Scientist: The target is an HNH endonuclease signature motif containing protein from Enterobacteriaceae.

Target sequence: MVAMKTDGIEEKELQPNIPDETTVPGKRKGSKTTVETRPDQASFAEAVRNNCYDQCVITGSRLRQRTEAAHLMEHRNGGVDHYTNGLLLRHDIHDLFDANMIAIHPVTLEVNILAEALAVDHDLAAYQGEFIKPLRKPINTDFLKHRRQVFQHRNQT

Starting minibinder: MVPEELLEEFEELFIRLYEEHGGNLNAVMDEFVRYLEENYDLDDEELLEVQERARDFLREYKRAQ

Backbone model:
Amino acid sequence: MVAMKTDGIEEKELQPNIPDETTVPGKRKGSKTTVETRPDQASFAEAVRNNCYDQCVITGSRLRQRTEAAHLMEHRNGGVDHYTNGLLLRHDIHDLFDANMIAIHPVTLEVNILAEALAVDHDLAAYQGEFIKPLRKPINTDFLKHRRQVFQHRNQT
Amino acid sequence: MVPEELLEEFEELFIRLYEEHGGNLNAVMDEFVRYLEENYDLDDEELLEVQERARDFLREYKRAQ
């Protein structure tokens, strides 16, 4: 169809560029074209890091050596290597997440920690009931539902 | 750095979105981030700052309910 032919290039060239000195305050950010990543070439881990602003979504840790991309649903259970199935977690938090000692509410995105874990590791109290840190784009919360079901069963003993 | 008055406007927007989506924070964040990206040239740190402020404001809002 002819419409696809005009889809981008020509219309972009005709778009009024407002480069003129407006020097819009937010315009001179370093995030311009130079940081443009090709998402289709990003690994699962890099895509998850990008979606989580390179910080643990529970603790806020930005030390890359200390964080890793965690699957929400493991591949053997139907999970996929896509950022919607991932969250960036500090290593120790990731271990607890995989042990179903920490869950994230699929609707409110609040962190819930197993009562027995809170009883022996008081540092975790800082995260109980808090929202996860910001995401760039939504995750697939169906993957969170499975983990929450396991967590709820365990938290009831 | 996002100006304080703009941060306050974003905080109020976030609350309105929260109510509109019935507390579905995943949906709120999606719409909020799209709005910010469509209307402002914010870098990653600014986007993060705005979202953190909005979440803090929401927490206070809920406590007042």
């Amino acid at each position: 169809m002819v419409a696809m032919k005009t889809d981008g290039i020509e219309e972009k060239e005709l778009q009024p560029n407002i480069p003129d000195e407006t020097t819009v305050p937010g315009k001179r950010k370093g995030s311009k074209t130079t940081v443009e990543t090709r998402p289709d070439q990003a690994s699962f881990a890099e895509a998850v890091r990008n979606n989580c602003y390179d910080q643990c979504v529970i603790t806020g840790s930005r030390l890359r050596q200390r964080t890793e991309a965690a699957h929400l649903m493991e591949h053997r259970n139907g999970g996929v290597d896509h950022y919607t199935n991932g969250l960036l977690l500090r290593h120790d938090i990731h271990d607890l997440f995989d042990a179903n000692m920490i869950a994230i509410h699929p609707v409110t995105l609040e962190v819930n920690i197993l009562a027995e874990a809170l009883a022996v590791d008081h540092d975790l109290a800082a995260y109980q009931g808090e929202f996860i840190k910001p995401l760039r784009k939504p995750i697939n919360t169906d993957f969170l539902k499975h983990r929450r079901q396991v967590f709820q069963h365990r938290n009831q003993t | 750095m996002v100006p304080e008055e703009l941060l306050e406007e974003f905080e109020e927007l976030f609350i309105r979105l929260y109510e509109e989506h019935g507390g579905n924070l995943n949906a709120v964040m999606d719409e909020f981030v799209r709005y910010l990206e469509e209307n402002y040239d914010l870098d990653d740190e600014e986007l993060l700052e705005v979202q953190e402020r909005a979440r803090d404001f929401l927490r206070e809002y809920k406590r007042a309910q």

All structures and binding outcomes here are computed predictions, not measurements.

The first trial edits the binder with p.Asp30Ser and p.Leu48Ser. Is the variant predicted to be a stronger binder than the starting design?

Colleague: No, weaker. Asp30, in helix 2, originally rests against target Pro138, and Leu48, in helix 3, against target Tyr53 and Pro134. The variant cannot be placed reliably on the target. Serine probably covers those rings poorly, though either edit could be responsible. The start remains the working design.

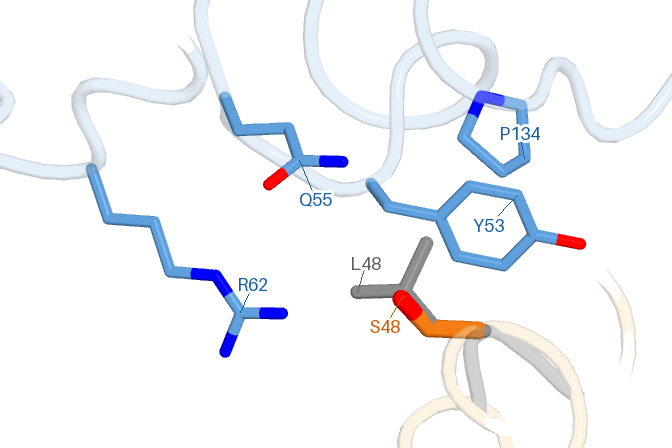
p.Leu48Ser laid onto the earlier pose near target Tyr53 and Pro134, with the old side chain gray, the new one orange and target residues blue. In every panel, a dashed line is a polar contact in that particular model; a bond that most other predictions lack is treated as absent in the text.

Scientist: Is p.Asp30Glu alone predicted to bind more strongly?

Colleague: No, it appears comparable. Glutamate lies against target Pro138 as aspartate does, and a shift in pose adds contacts from binder Met29 and Gln51 without a clear benefit. The extra length seems tolerated, but Asp30 stays.

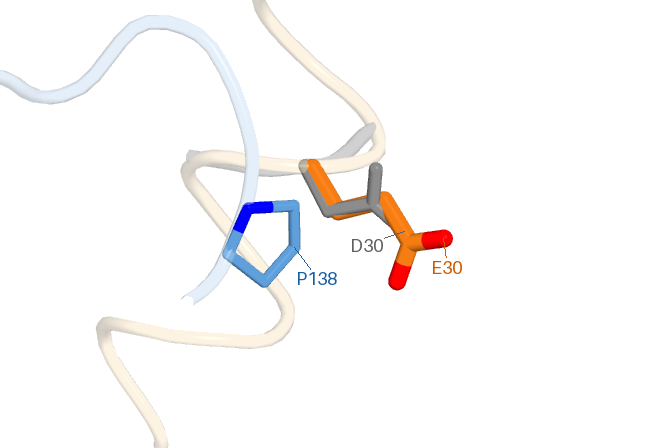
p.Asp30Glu beside target Pro138, with the old binder laid onto the new pose.

Scientist: Does modelled binding rise after p.Asn26Gln with p.Glu52Asp?

Colleague: Yes, it rises. In helix 2, Asn26 touches target Pro138 and Thr141 and hydrogen-bonds to the Ile139 backbone. Gln26 gives up Thr141 but keeps the rest, adds a bond to the target's Pro106 backbone and nestles against Leu109 and Ile139. In helix 3, the shorter Asp52 only grazes target Pro134, while the shifted pose pairs binder Glu45 with target Arg62. Glutamine's reach is a plausible cause, though it isn't isolated. Both edits enter the working design.

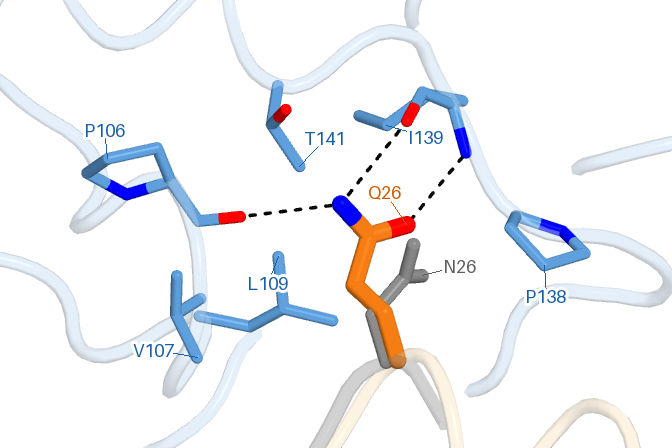
p.Asn26Gln among target Pro106, Leu109, Pro138, Ile139 and Thr141.

Scientist: Do p.Glu37Phe and p.Asp44His give a stronger predicted binder than the working design?

Colleague: No, a far weaker one, with no dependable pose. Glu37, in helix 2, has no stable target contact, but Asp44, in helix 3, lies against target Tyr53 and forms a salt bridge with Arg136. Histidine lacks the negative charge for that pairing, which may explain the loss, although the phenylalanine could contribute.

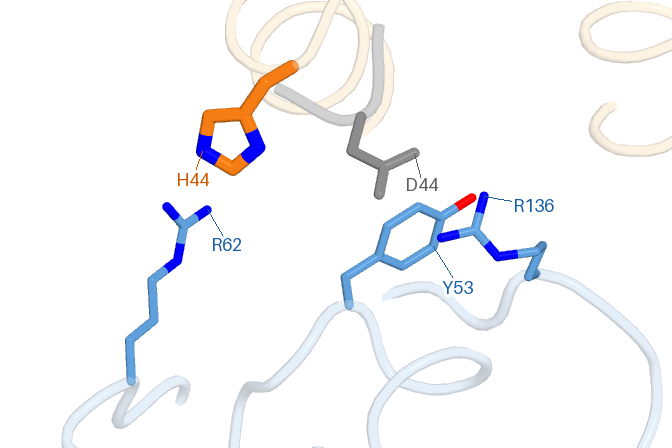
p.Asp44His laid onto the earlier pose near target Tyr53, Arg62 and Arg136.

Scientist: Is the p.Asn24Ile and p.Gln26Ile variant expected to bind more strongly?

Colleague: No, it appears to bind more weakly. Binder Asn24, in the loop before helix 2, sits against target Val107, which Ile24 hardly reaches. Ile26 touches target Leu109, Pro138 and Thr141, but its hydrocarbon side chain cannot replace glutamine's bonds to the target backbone. Nonpolar contact alone seems insufficient here.

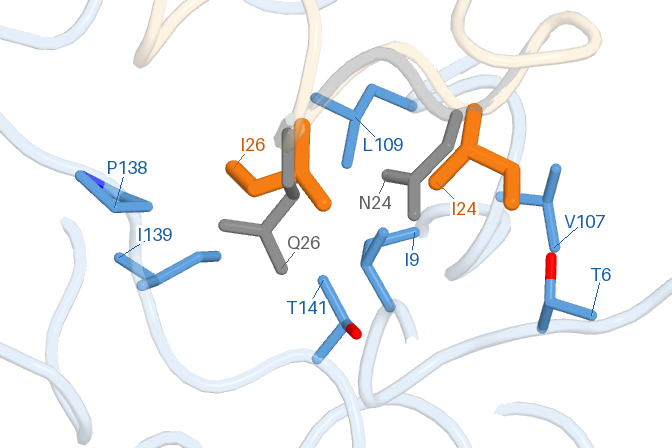
p.Asn24Ile and p.Gln26Ile near target Val107, Leu109, Pro138 and Ile139, with the old binder laid onto the new pose.

Scientist: Does predicted binding rise after p.Glu45Arg and p.Leu47Ala, both in helix 3?

Colleague: No, it falls. The salt bridge from Glu45 to target Arg62 gives way to two positive charges close together. Meanwhile, trimming Leu47 to alanine removes most of its contact with target Tyr53. Repulsion and lost packing could each hurt.

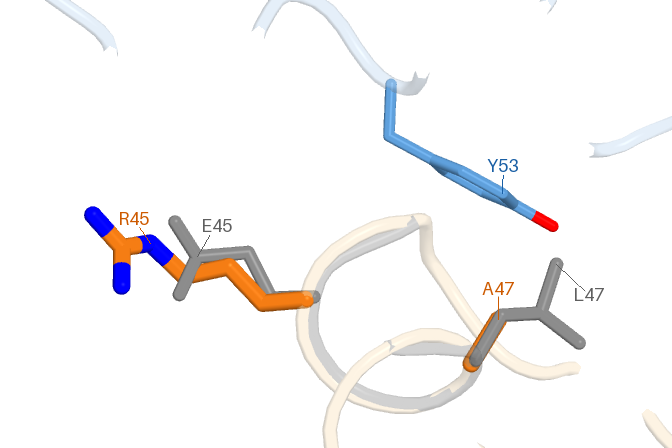
p.Glu45Arg and p.Leu47Ala with target Tyr53, the old binder laid onto the new pose.

Scientist: Does p.Arg55His, also in helix 3, make a stronger predicted binder?

Colleague: Yes, stronger. Arg55 hydrogen-bonds to the backbone of target Ile132 and Lys133 and touches Pro134. Histidine trades those bonds for packing against Phe131, Lys133 and Pro134. As the pose adjusts, binder Gln51 gains contact with target Tyr53 and a bond to the Leu135 backbone, and binder Asp52 settles onto target Pro134, although helix 2 loses some contact. A compact ring may let helix 3 seat better. His55 is carried forward.

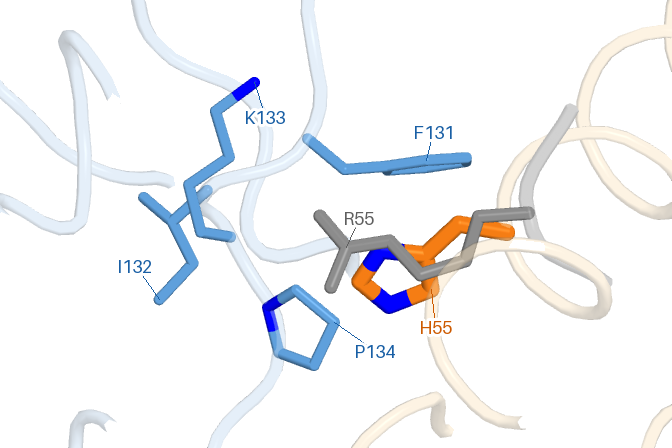
p.Arg55His against target Phe131, Ile132, Lys133 and Pro134.

Scientist: Is p.Leu48Tyr predicted to bind more strongly?

Colleague: No, it appears to bind more weakly. Tyrosine keeps leucine's contacts with target Tyr53 and Pro134, and even adds packing and a hydrogen bond with target Gln55. But the pose moves, and binder Asp52 comes off target Pro134. The larger ring may disturb the helix's fit, so extra contacts need not help.

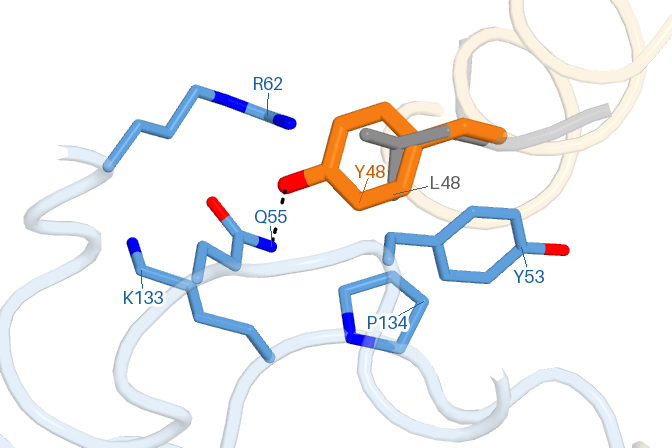
p.Leu48Tyr near target Tyr53, Gln55 and Pro134.

Scientist: Does computed binding rise with p.Asp52Phe and p.Leu58Tyr?

Colleague: No, it falls sharply. Phe52 only brushes target Lys133 and Pro134, while Tyr58, further along helix 3, meets target Phe131 as leucine does. The pose shifts: binder Leu25 loses its backbone bond to target Val107 and its contact with Phe131, and binder Lys62 loses its salt bridge to target Glu110. The added bulk seems to dislodge contacts on both helices.

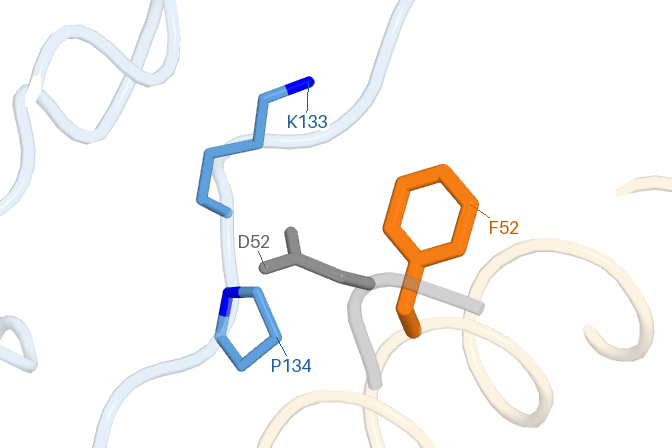
p.Asp52Phe beside target Lys133 and Pro134.

Scientist: Do p.Leu25Met and p.Asp30Asn, both in helix 2, give a stronger predicted binder?

Colleague: Yes, stronger. Met25 keeps leucine's backbone bond to target Val107 and its packing against Leu109 and Phe131, and also reaches Thr108. Asn30 rests on target Pro138 like aspartate, without the charge. Methionine's flexible chain may fit this patch better, but neutralizing position 30 could matter too. Both join the working design.

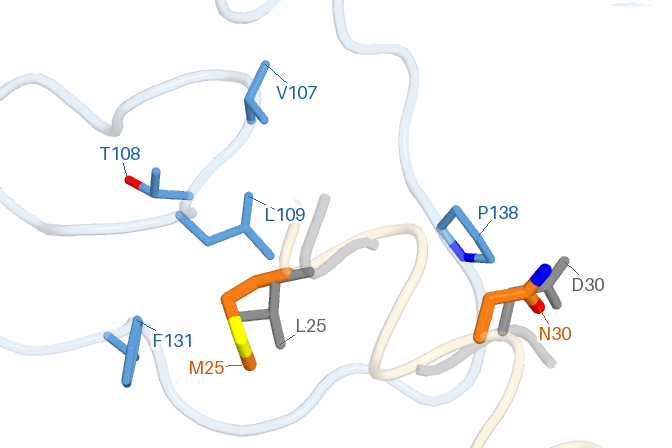
p.Leu25Met and p.Asp30Asn with target Val107, Thr108, Leu109, Phe131 and Pro138.

Scientist: Is the p.Asp44Thr and p.Leu47Gln variant expected to bind more strongly?

Colleague: No, it appears to bind far more weakly, and in a different pose. Both new residues touch target Tyr53, and Gln47 hydrogen-bonds to it, but Asp44's salt bridge to target Arg136 is gone. As with histidine at 44, removing the acid accompanies a large drop. That suggests an anchoring role, though both trials include a second edit.

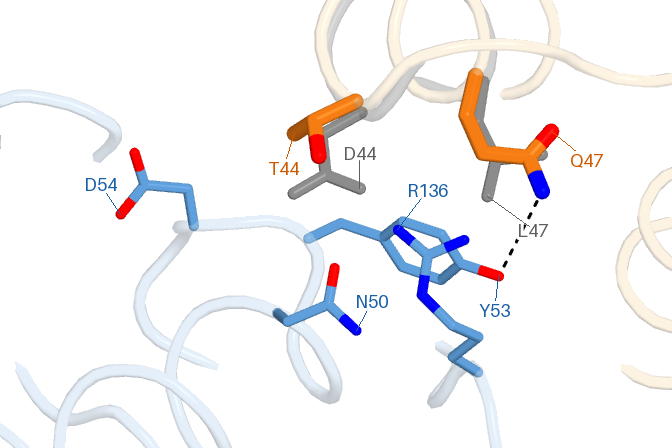
p.Asp44Thr and p.Leu47Gln near target Tyr53 and Arg136, with the old binder laid onto the new pose.

Scientist: Does predicted binding rise after p.Gln26Glu and p.Glu45Tyr?

Colleague: No, it falls steeply, and no reliable pose emerges. Glutamate resembles glutamine in shape but lacks the amide donor, a likely handicap beside the target's Ile139 backbone. Tyrosine cannot supply Glu45's charge pairing with target Arg62. Either loss might account for the result.

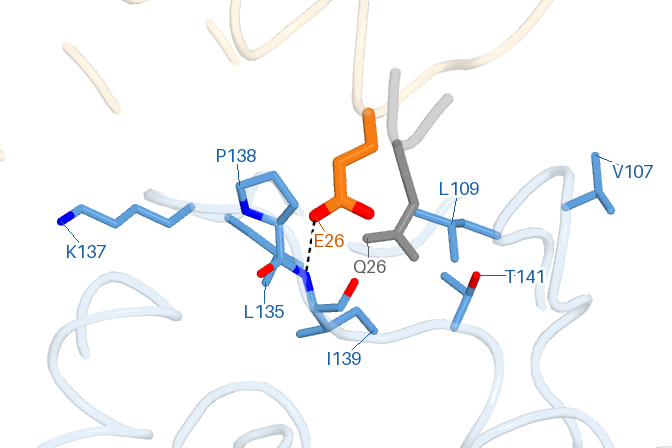
p.Gln26Glu near target Leu109, Pro138 and Ile139.

Scientist: Does p.Asp56Ala, in helix 3, give a stronger predicted binder?

Colleague: No, an equivalent one. Neither residue makes lasting contact with the target. The pose shifts, with binder Gln26 gaining bonds to the target backbone and binder Asp52 and His55 losing some packing, but the changes seem to balance. Asp56 stays.

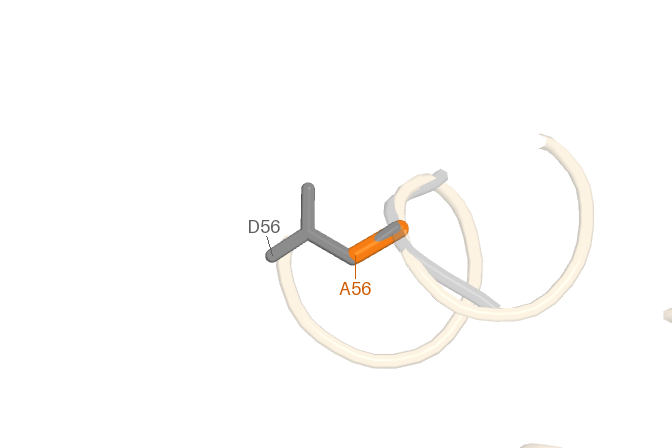
p.Asp56Ala with the old binder laid onto the new pose and no target residue close enough to draw.

Scientist: Is p.Leu48Lys predicted to bind more strongly?

Colleague: No, it appears to bind much more weakly. Lysine still touches target Tyr53, but loses Pro134 and brings a positive charge near target Arg62. Binder Leu47 and Asp52 lose their packing too, and new bonds from binder His55 to the target backbone don't compensate. Taken with serine and tyrosine, this suggests position 48 needs a medium-sized nonpolar side chain.

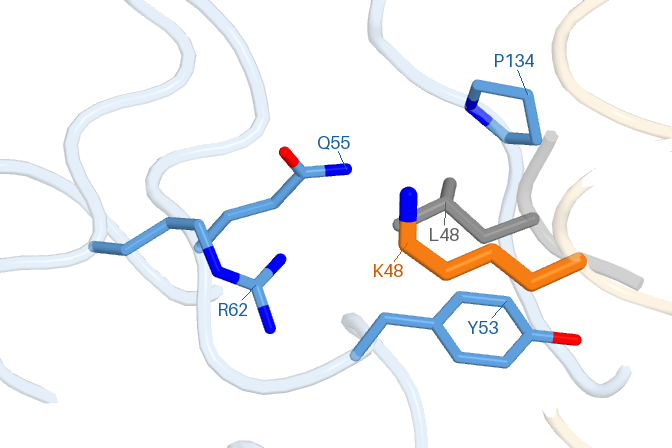
p.Leu48Lys near target Tyr53, Arg62 and Pro134.

Scientist: Does modelled binding rise after p.Asn24Gln and p.Met25Leu?

Colleague: No, it falls. Gln24 scarcely touches target Val107. Leu25 keeps target Leu109 and Phe131 but loses Thr108 and the backbone bond to Val107. Leucine makes that bond in earlier designs with Asn24, so the change at 24 may be unsettling the loop.

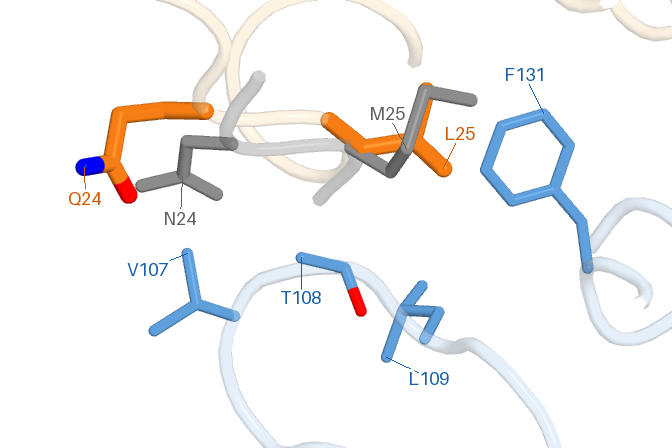
p.Asn24Gln and p.Met25Leu with target Val107, Thr108, Leu109 and Phe131.

Scientist: Do p.Asn24Ser and p.Met25Arg make a stronger predicted binder?

Colleague: No, a much weaker one, in another pose. Ser24 has no consistent target contact. Arg25 retains only target Phe131, losing Thr108, Leu109 and the backbone bond to Val107. A charged side chain probably suits this largely nonpolar patch poorly, though serine may share the blame.

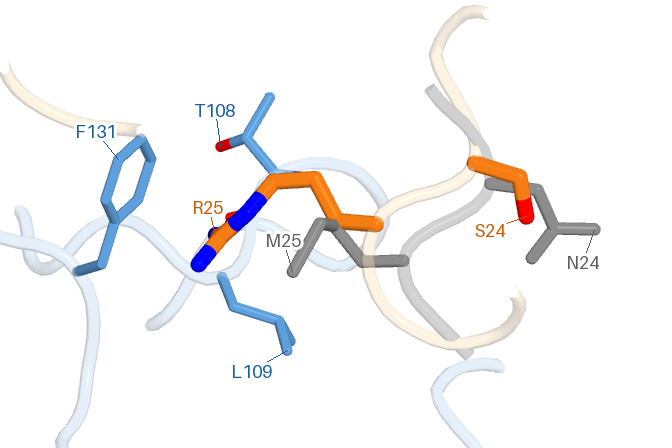
p.Asn24Ser and p.Met25Arg near target Thr108, Leu109 and Phe131, with the old binder laid onto the new pose.

Scientist: Is p.Glu20Lys, in helix 1, expected to bind more strongly?

Colleague: No, it appears comparable. Neither side chain engages the target steadily, which may be why reversing the charge matters little. A shift in pose exchanges some contacts elsewhere, and Glu20 stays.

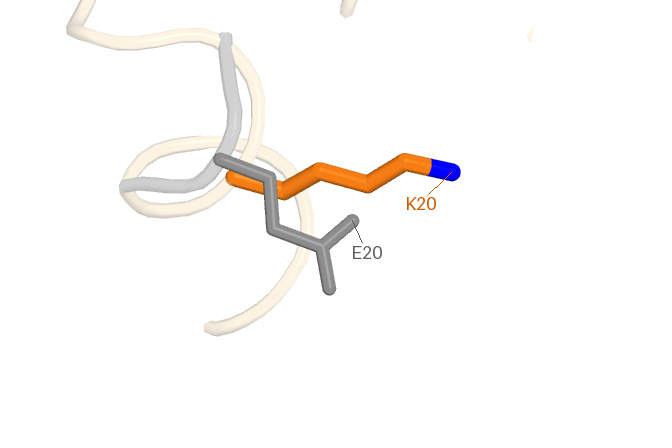
p.Glu20Lys with the old binder laid onto the new pose and no target residue close enough to draw.

Scientist: Which design is best overall?

Colleague: The working design, carrying p.Leu25Met, p.Asn26Gln, p.Asp30Asn, p.Glu52Asp and p.Arg55His. It is predicted to bind far more strongly than the start, with a confidently modelled interface.

Final sequence: MVPEELLEEFEELFIRLYEEHGGNMQAVMNEFVRYLEENYDLDDEELLEVQDRAHDFLREYKRAQ

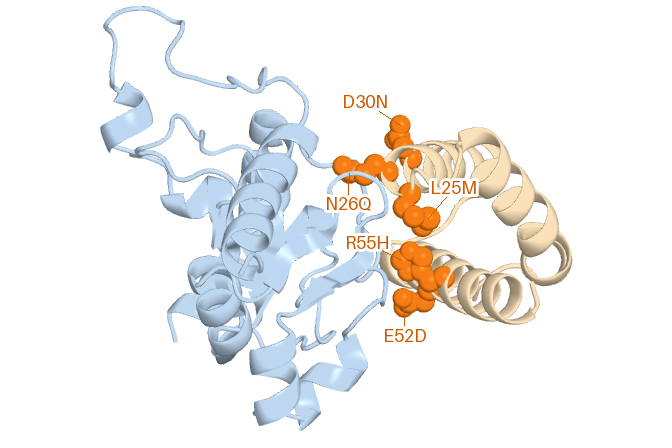
The whole final complex, with the target pale blue, the binder pale orange and side chains that differ from the start as orange spheres.

Scientist: So what does this target want from a binder?

Colleague: In and just before helix 2, the predictions favor Asn24 against target Val107, a flexible nonpolar Met25 against target Thr108, Leu109 and Phe131, and Gln26 donating a hydrogen bond to the target's Ile139 backbone. Position 25 also bonds backbone to backbone with target Val107, while Asn30 covers target Pro138.

Along helix 3, they favor acids at 44 and 45, facing target Arg136 and Arg62. Leucines at 47 and 48 cover target Tyr53, with Leu48 also reaching target Pro134. Binder Gln51 bonds to target Tyr53 and the Leu135 backbone, and compact Asp52 and His55 sit on target Pro134. Binder His55 and Leu58 meet target Phe131. Binder Arg59 and Lys62 pair with target Glu130 and Glu110, though neither is edited.

The predictions argue against removing the acids at 44 and 45, putting positive charge at 25, 45 or 48, replacing the amides at 24 and 26, shrinking the leucines at 47 and 48, or adding bulky aromatics at 48, 52 and 58. Much of this rests on paired edits, so the clearest single-position lessons are histidine at 55 and leucine at 48.